User: The target is an N-acetylmuramoyl-L-alanine amidase from Streptomyces, or possibly one domain of it. Where does this 65-residue minibinder sit on it?

Target: MEQPDSPQPPTHWIPASGANFTVSDRPDAYPVEFVVIHVTEETFGDAMRIFQNPKAKVSAHYMVASADGYIGQFVREKDIAWHAGNWDYNTRSIGVEHEGWIDRPAYFTDALYRASAKLVAAVCDRYGIPRTRDRIIGHVEVPGSTHTDPGPHWDWDRYMRLVTGG

Starting binder: RYTFKDKLQNLLGVAELKGVDVKKVLETGEIDEKALEIFEELLKDLIAETGSLEKIMEEAKKALQ

Model: The site is made largely of loops. The binder's first helix lies against target residues including K57, W82, W87 and H147, while its N-terminal loop reaches the target's E41, V58 and E97. All structures and binding outcomes here are computed, not measured.

User: Binder Q9 hydrogen-bonds to the backbone of target G85. What does Q9I do?

Model: The predicted effect is positive, and this variant becomes the running best. I9 rests against target G85 and N86. Elsewhere, binder Y2 gains contact with target I50 and loses H83. Covering this loop with a nonpolar side chain may be worth more than a flexible glutamine's hydrogen bond.

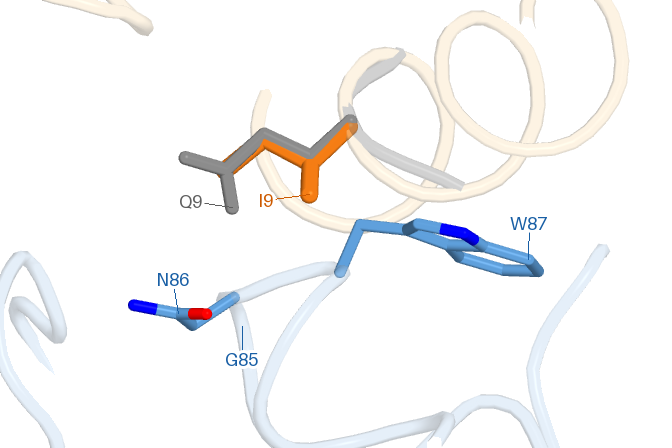
Q9I beside target G85, N86 and W87, with the old side chain gray, the new one orange and target residues blue. In every panel, a dashed line is a polar contact in that particular model; the discussion ignores those that don't recur across predictions.

User: Binder Y2 touches target I50 and V58 and hydrogen-bonds to E97, while binder K7 lies against target A56 and K57. What about Y2L/K7W?

Model: It comes out far behind in the prediction and is dropped. The binder cannot be placed reliably, so there are no new contacts to interpret. Losing the tyrosine hydroxyl or adding a bulky tryptophan could each be responsible.

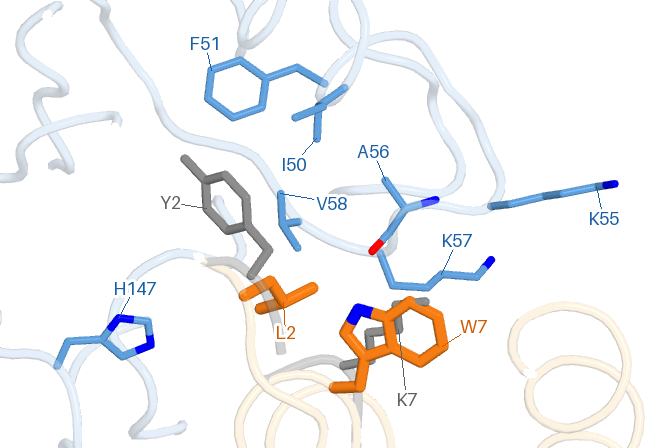
Y2L/K7W with target I50, F51, A56, K57 and V58.

User: Binder L17 leans on target W87. How does L17H fare?

Model: It is expected to hurt, so leucine stays. The histidine meets target T22 and Y30 instead, hydrogen-bonding to Y30, and binder V14 picks up target W87. These gains apparently do not replace leucine's nonpolar contact with the tryptophan ring.

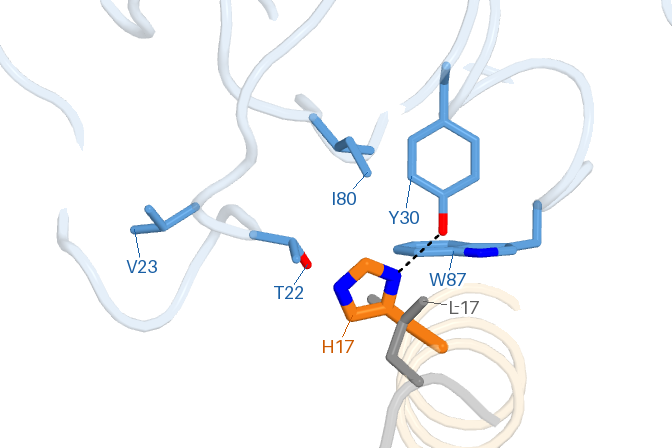
L17H among target T22, Y30 and W87.

User: Binder K5 now hydrogen-bonds to the backbone of target G144, and E40, in the binder's third helix, has no lasting target contact. What happens with K5R/E40L?

Model: This variant is expected to be a stronger binder, and both mutations join Q9I in the running best. R5 keeps the G144 bond and also lies against target T146, while L40 stays off the target. Arginine's broad, flat end may fit this loop well, but this comparison cannot assign credit to either mutation.

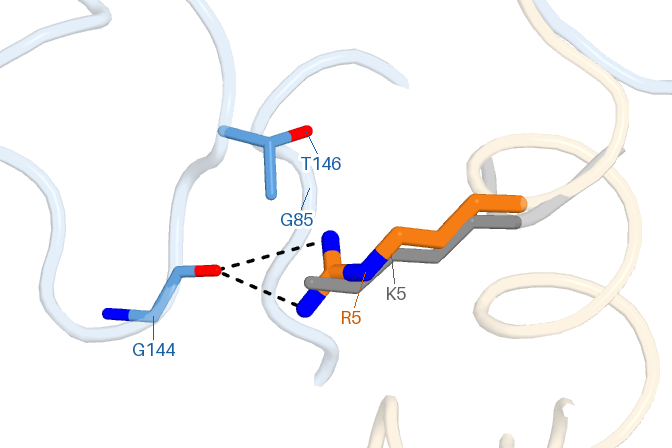
K5R near target G85, G144 and T146.

User: Binder D45, also in the third helix, only grazes target K55. What does D45Y do?

Model: The predicted effect is strongly negative, and aspartate stays. The tyrosine hydrogen-bonds to the backbone of target K55 and touches K57, so the contacts alone do not explain the result. One possibility is that a negative charge is valuable near these lysines.

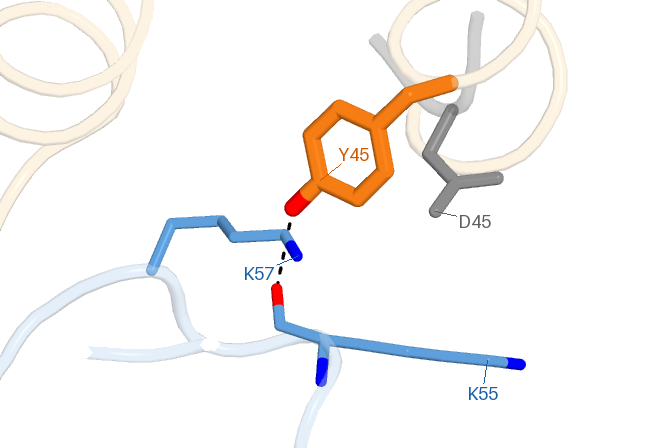
D45Y beside target K55 and K57.

User: Binder L17 still rests on target W87. What if L17H is made with K5R/E40L present?

Model: It comes out behind in the prediction and is set aside. The histidine again touches target T22 and Y30 and hydrogen-bonds to Y30. The same result in both backgrounds supports the inference that leucine against W87 is the more useful arrangement.

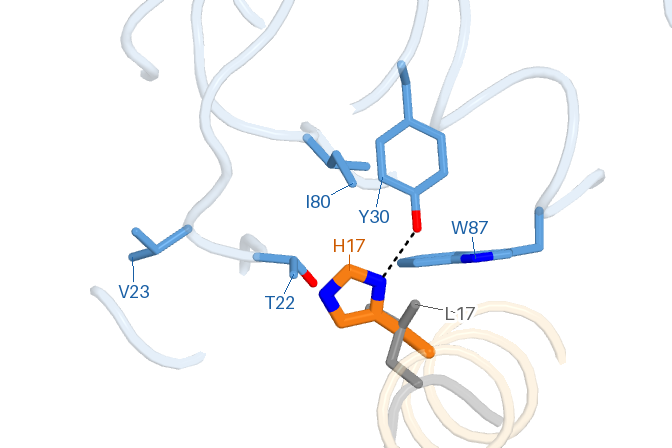
L17H with target T22, Y30 and W87.

User: Binder E37, in the third helix, has no persistent partner on the target. What about E37K?

Model: The predicted effect is neutral, and the running best keeps glutamate. Lysine finds no steady partner either, which probably explains why reversing the charge matters so little here.

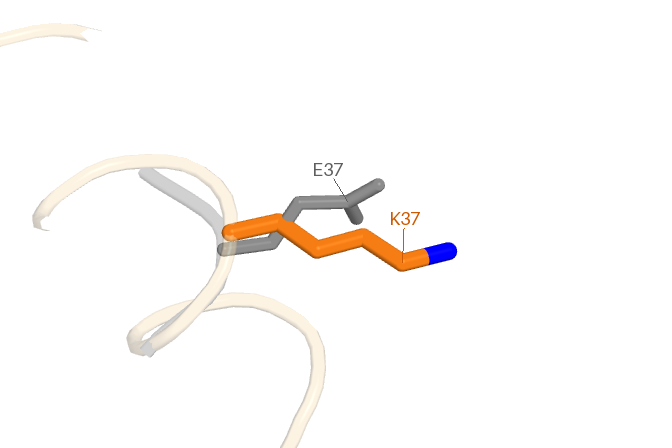
E37K, with no target residue near enough to draw.

User: Binder L11 sits against target K57. How does L11F compare?

Model: It is expected to be a much weaker binder, so leucine remains. F11 has no stable contact with the target. Both side chains are hydrophobic, but a rigid ring may be unable to settle where the smaller, branched leucine fits.

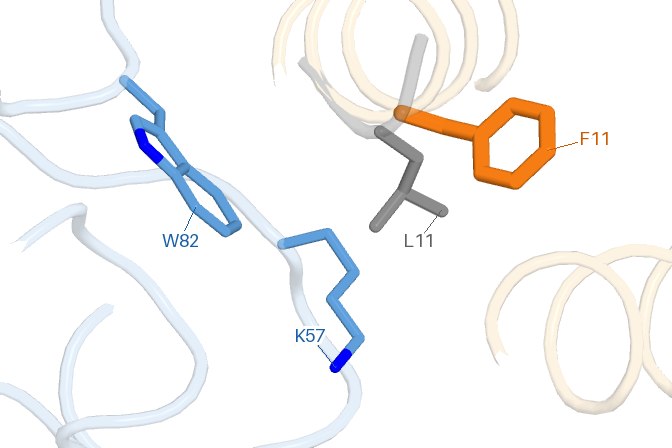
L11F near target K57 and W82.

User: Binder R5 bonds to the backbone of target G144 and touches T146, while binder A15 makes no regular target contact. What does R5K/A15S do?

Model: It comes out about level in the prediction and is not adopted. Lysine retains the G144 bond but loses T146, and serine adds no contact. Unless A15S offsets a loss, either basic residue seems adequate at position 5, which cautions against crediting the K5R/E40L gain to arginine alone.

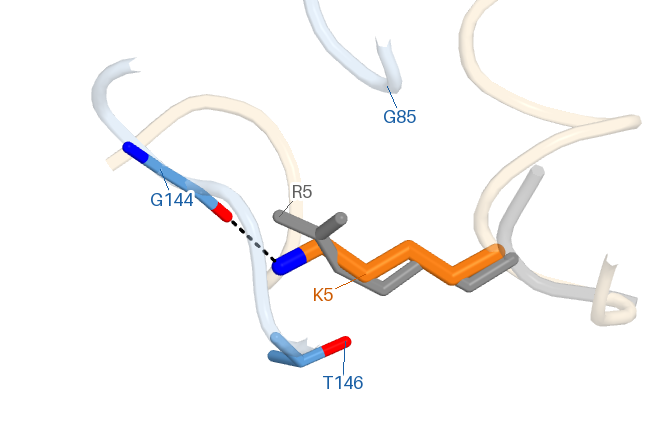
R5K beside target G85, G144 and T146.

User: Binder K7 lies along target A56 and K57. What happens with K7M?

Model: Little change is predicted, so the running best stands. Methionine keeps the K57 contact but not A56, and binder R1 gains a hydrogen bond to the backbone of target E41. Since an uncharged chain does about as well, lysine's charge probably contributes little here.

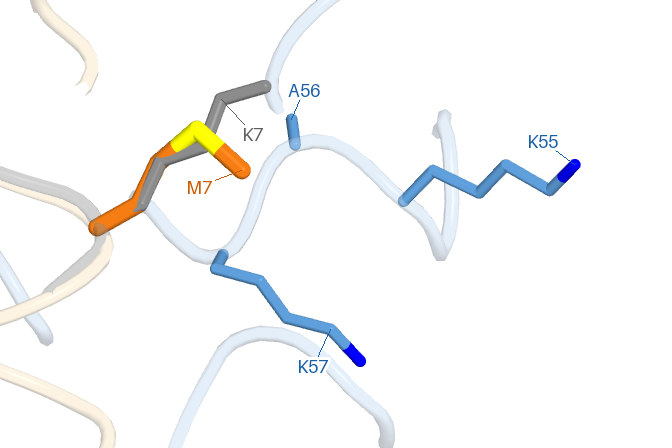
K7M beside target K55, A56 and K57.

User: Binder V14 touches target W82. How about V14I?

Model: The predicted effect is negative, and valine is retained. Isoleucine still touches W82, so the contacts offer no clear explanation. Its extra carbon may be awkward to accommodate against the ring.

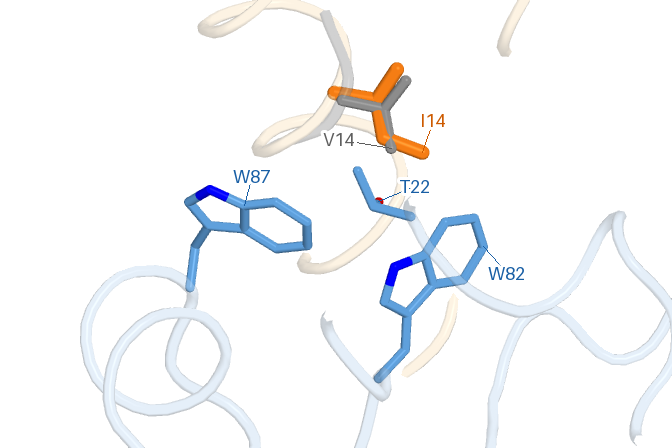
V14I among target T22, W82 and W87.

User: Back at binder K7, next to target A56 and K57, what does K7R do?

Model: It comes out ahead in the prediction and joins the running best. Arginine keeps both contacts and adds hydrogen bonds to the backbone of target K55 and A56. Binder D45 also forms a salt bridge with target K57. Arginine's guanidinium group can donate to neighboring carbonyls at once, which plausibly sets it apart from lysine and methionine.

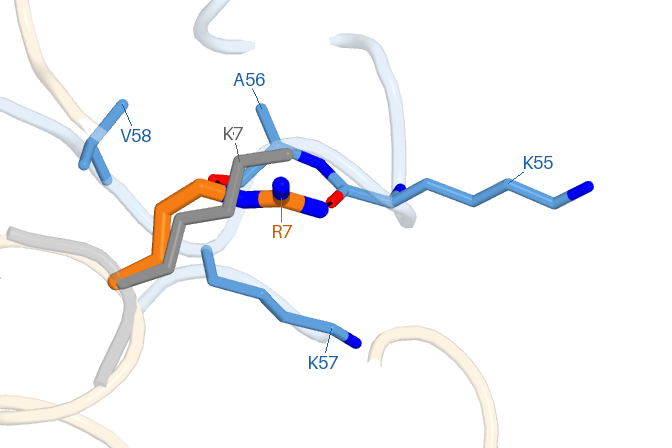
K7R with target K55, A56, K57 and V58.

User: Binder R1 hydrogen-bonds to target H38, H139, H147 and the V39 backbone, touches T40 and E41, and forms salt bridges with E97 and D149. Binder N10 touches target W82 and bonds to N90 and the K57 backbone. What about R1H/N10F?

Model: The pair is expected to hurt and is not kept. H1 hydrogen-bonds to target H139 and the V39 and T40 backbone, and touches T40, E41 and H147, but the salt bridges vanish. F10 contacts target V58, W82, H83, G85, W87 and N90 without asparagine's hydrogen bonds, and binder I9 loses target N86. Broader contact seems not to repay the lost polar interactions, though either mutation could be responsible.

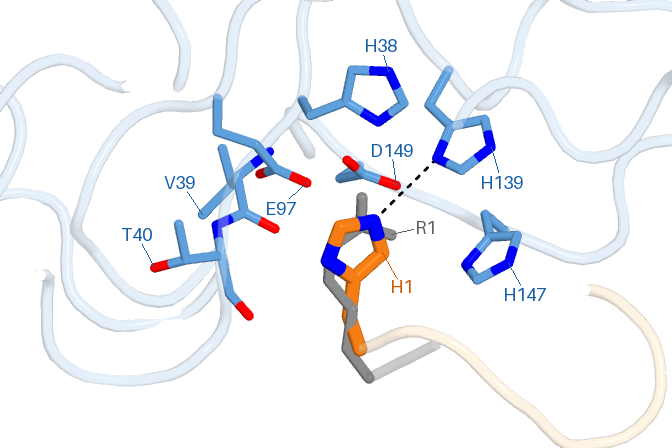
R1H among target H38, E97, H139, H147 and D149.

User: Binder Y2 now nestles against target F51, V58, H83 and E97, hydrogen-bonding to E97. Binder I9 covers target G85 and N86. How does Y2F/I9T fare?

Model: It is expected to be a weaker binder, leaving the running best unchanged. F2 touches target E42, I50, F51, V58 and E97 but has no hydroxyl to bond with E97. T9 keeps only target N86, and the bridge from binder D45 to target K57 disappears. The missing hydroxyl, the reduced nonpolar surface at position 9, or both may account for this.

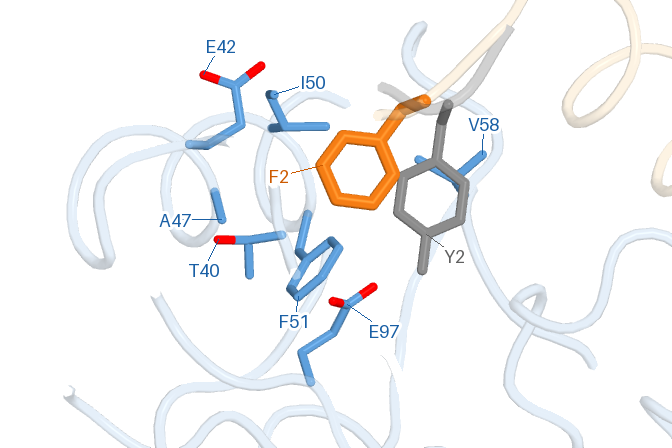
Y2F with target E42, I50, F51, V58 and E97.

User: With binder I9 on target G85 and N86, and binder V14 on target W82 and W87, what does I9V/V14T do?

Model: The prediction is roughly a tie, and neither mutation is carried forward. V9 touches target N86 and W87, while T14 trades the tryptophans for a hydrogen bond to target T22. Binder R5 gains a bond to the target's G85 backbone, binder L17 moves from target W87 to Y30, and binder R7 no longer rests against target A56. The gains and losses may simply cancel.

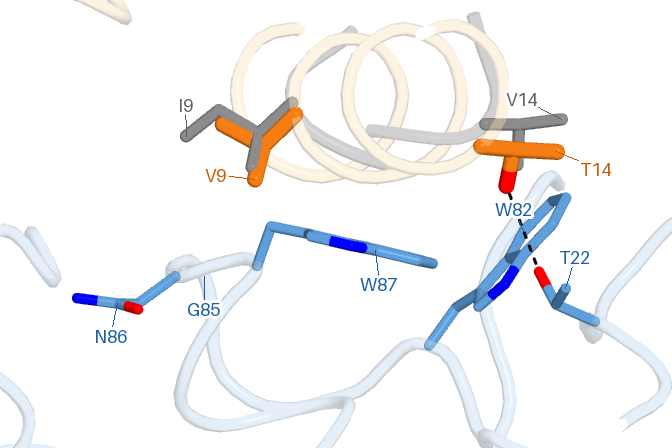
I9V/V14T near target T22, W82, G85, N86 and W87.

User: Binder D45 has its salt bridge to target K57. What happens with D45L?

Model: It is expected to hurt greatly and is discarded. Leucine makes no sustained target contact, and the binder's own E41 pairs with target K57 instead. Binder R7 loses its bond to target K55, while binder L11 and V14 lose target W82 and W87 respectively. Together with D45Y, this suggests that the aspartate helps seat the binder against the lysine-bearing loop.

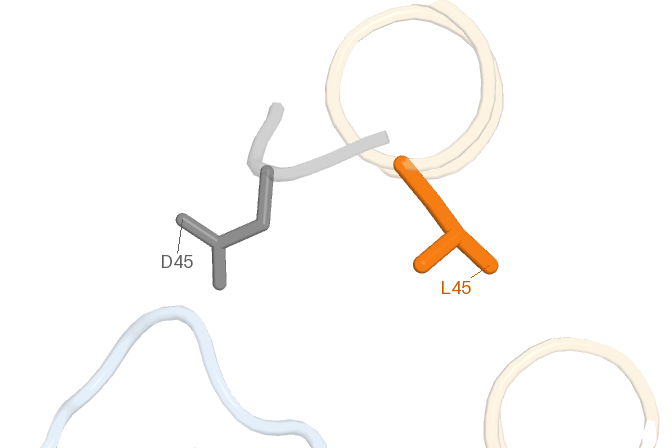
D45L, with the old binder laid onto the new pose and no target residue near enough to draw.

User: Which design is best overall?

Model: The variant carrying K5R/K7R/Q9I/E40L. It comes out far ahead of the start in the prediction, and its interface is modelled with confidence.

Its sequence: RYTFRDRLINLLGVAELKGVDVKKVLETGEIDEKALEIFLELLKDLIAETGSLEKIMEEAKKALQ

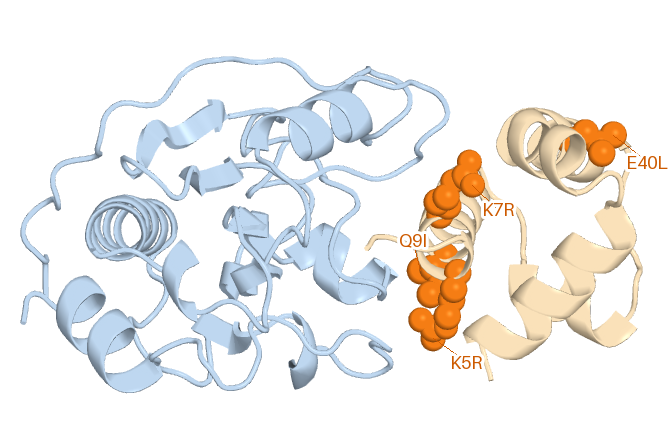
The whole final complex, with the target pale blue, the binder pale orange and side chains that differ from the start as orange spheres.

User: What does this target want from a binder?

Model: The predictions favor an N-terminal loop that supplies polar partners. Binder R1 sits among the target's histidines and its acidic E97 and D149, and binder Y2 offers E97 a hydroxyl. Along the first helix, binder D6 bonds to target H147, and binder N10 to target N90 and the K57 backbone. The individual worth of these residues is uncertain, since D6 is never varied and the others change only in paired mutations.

Around the target's K55 to K57 loop, the predictions favor arginine at binder position 7 for backbone hydrogen bonds and aspartate at 45 for charge pairing. At binder position 5, either arginine or lysine reaches target G144.

They also favor modestly sized aliphatic side chains on the first helix: I9 against target G85 and N86, and L11, V14 and L17 across target K57, W82 and W87. The mutations to avoid are those that enlarge these residues, as in L11F and V14I, put histidine at 17, or replace D45 with a hydrophobic or aromatic residue. The pairs Y2L/K7W, R1H/N10F and Y2F/I9T are disfavored too, and added contacts alone do not ensure stronger predicted binding.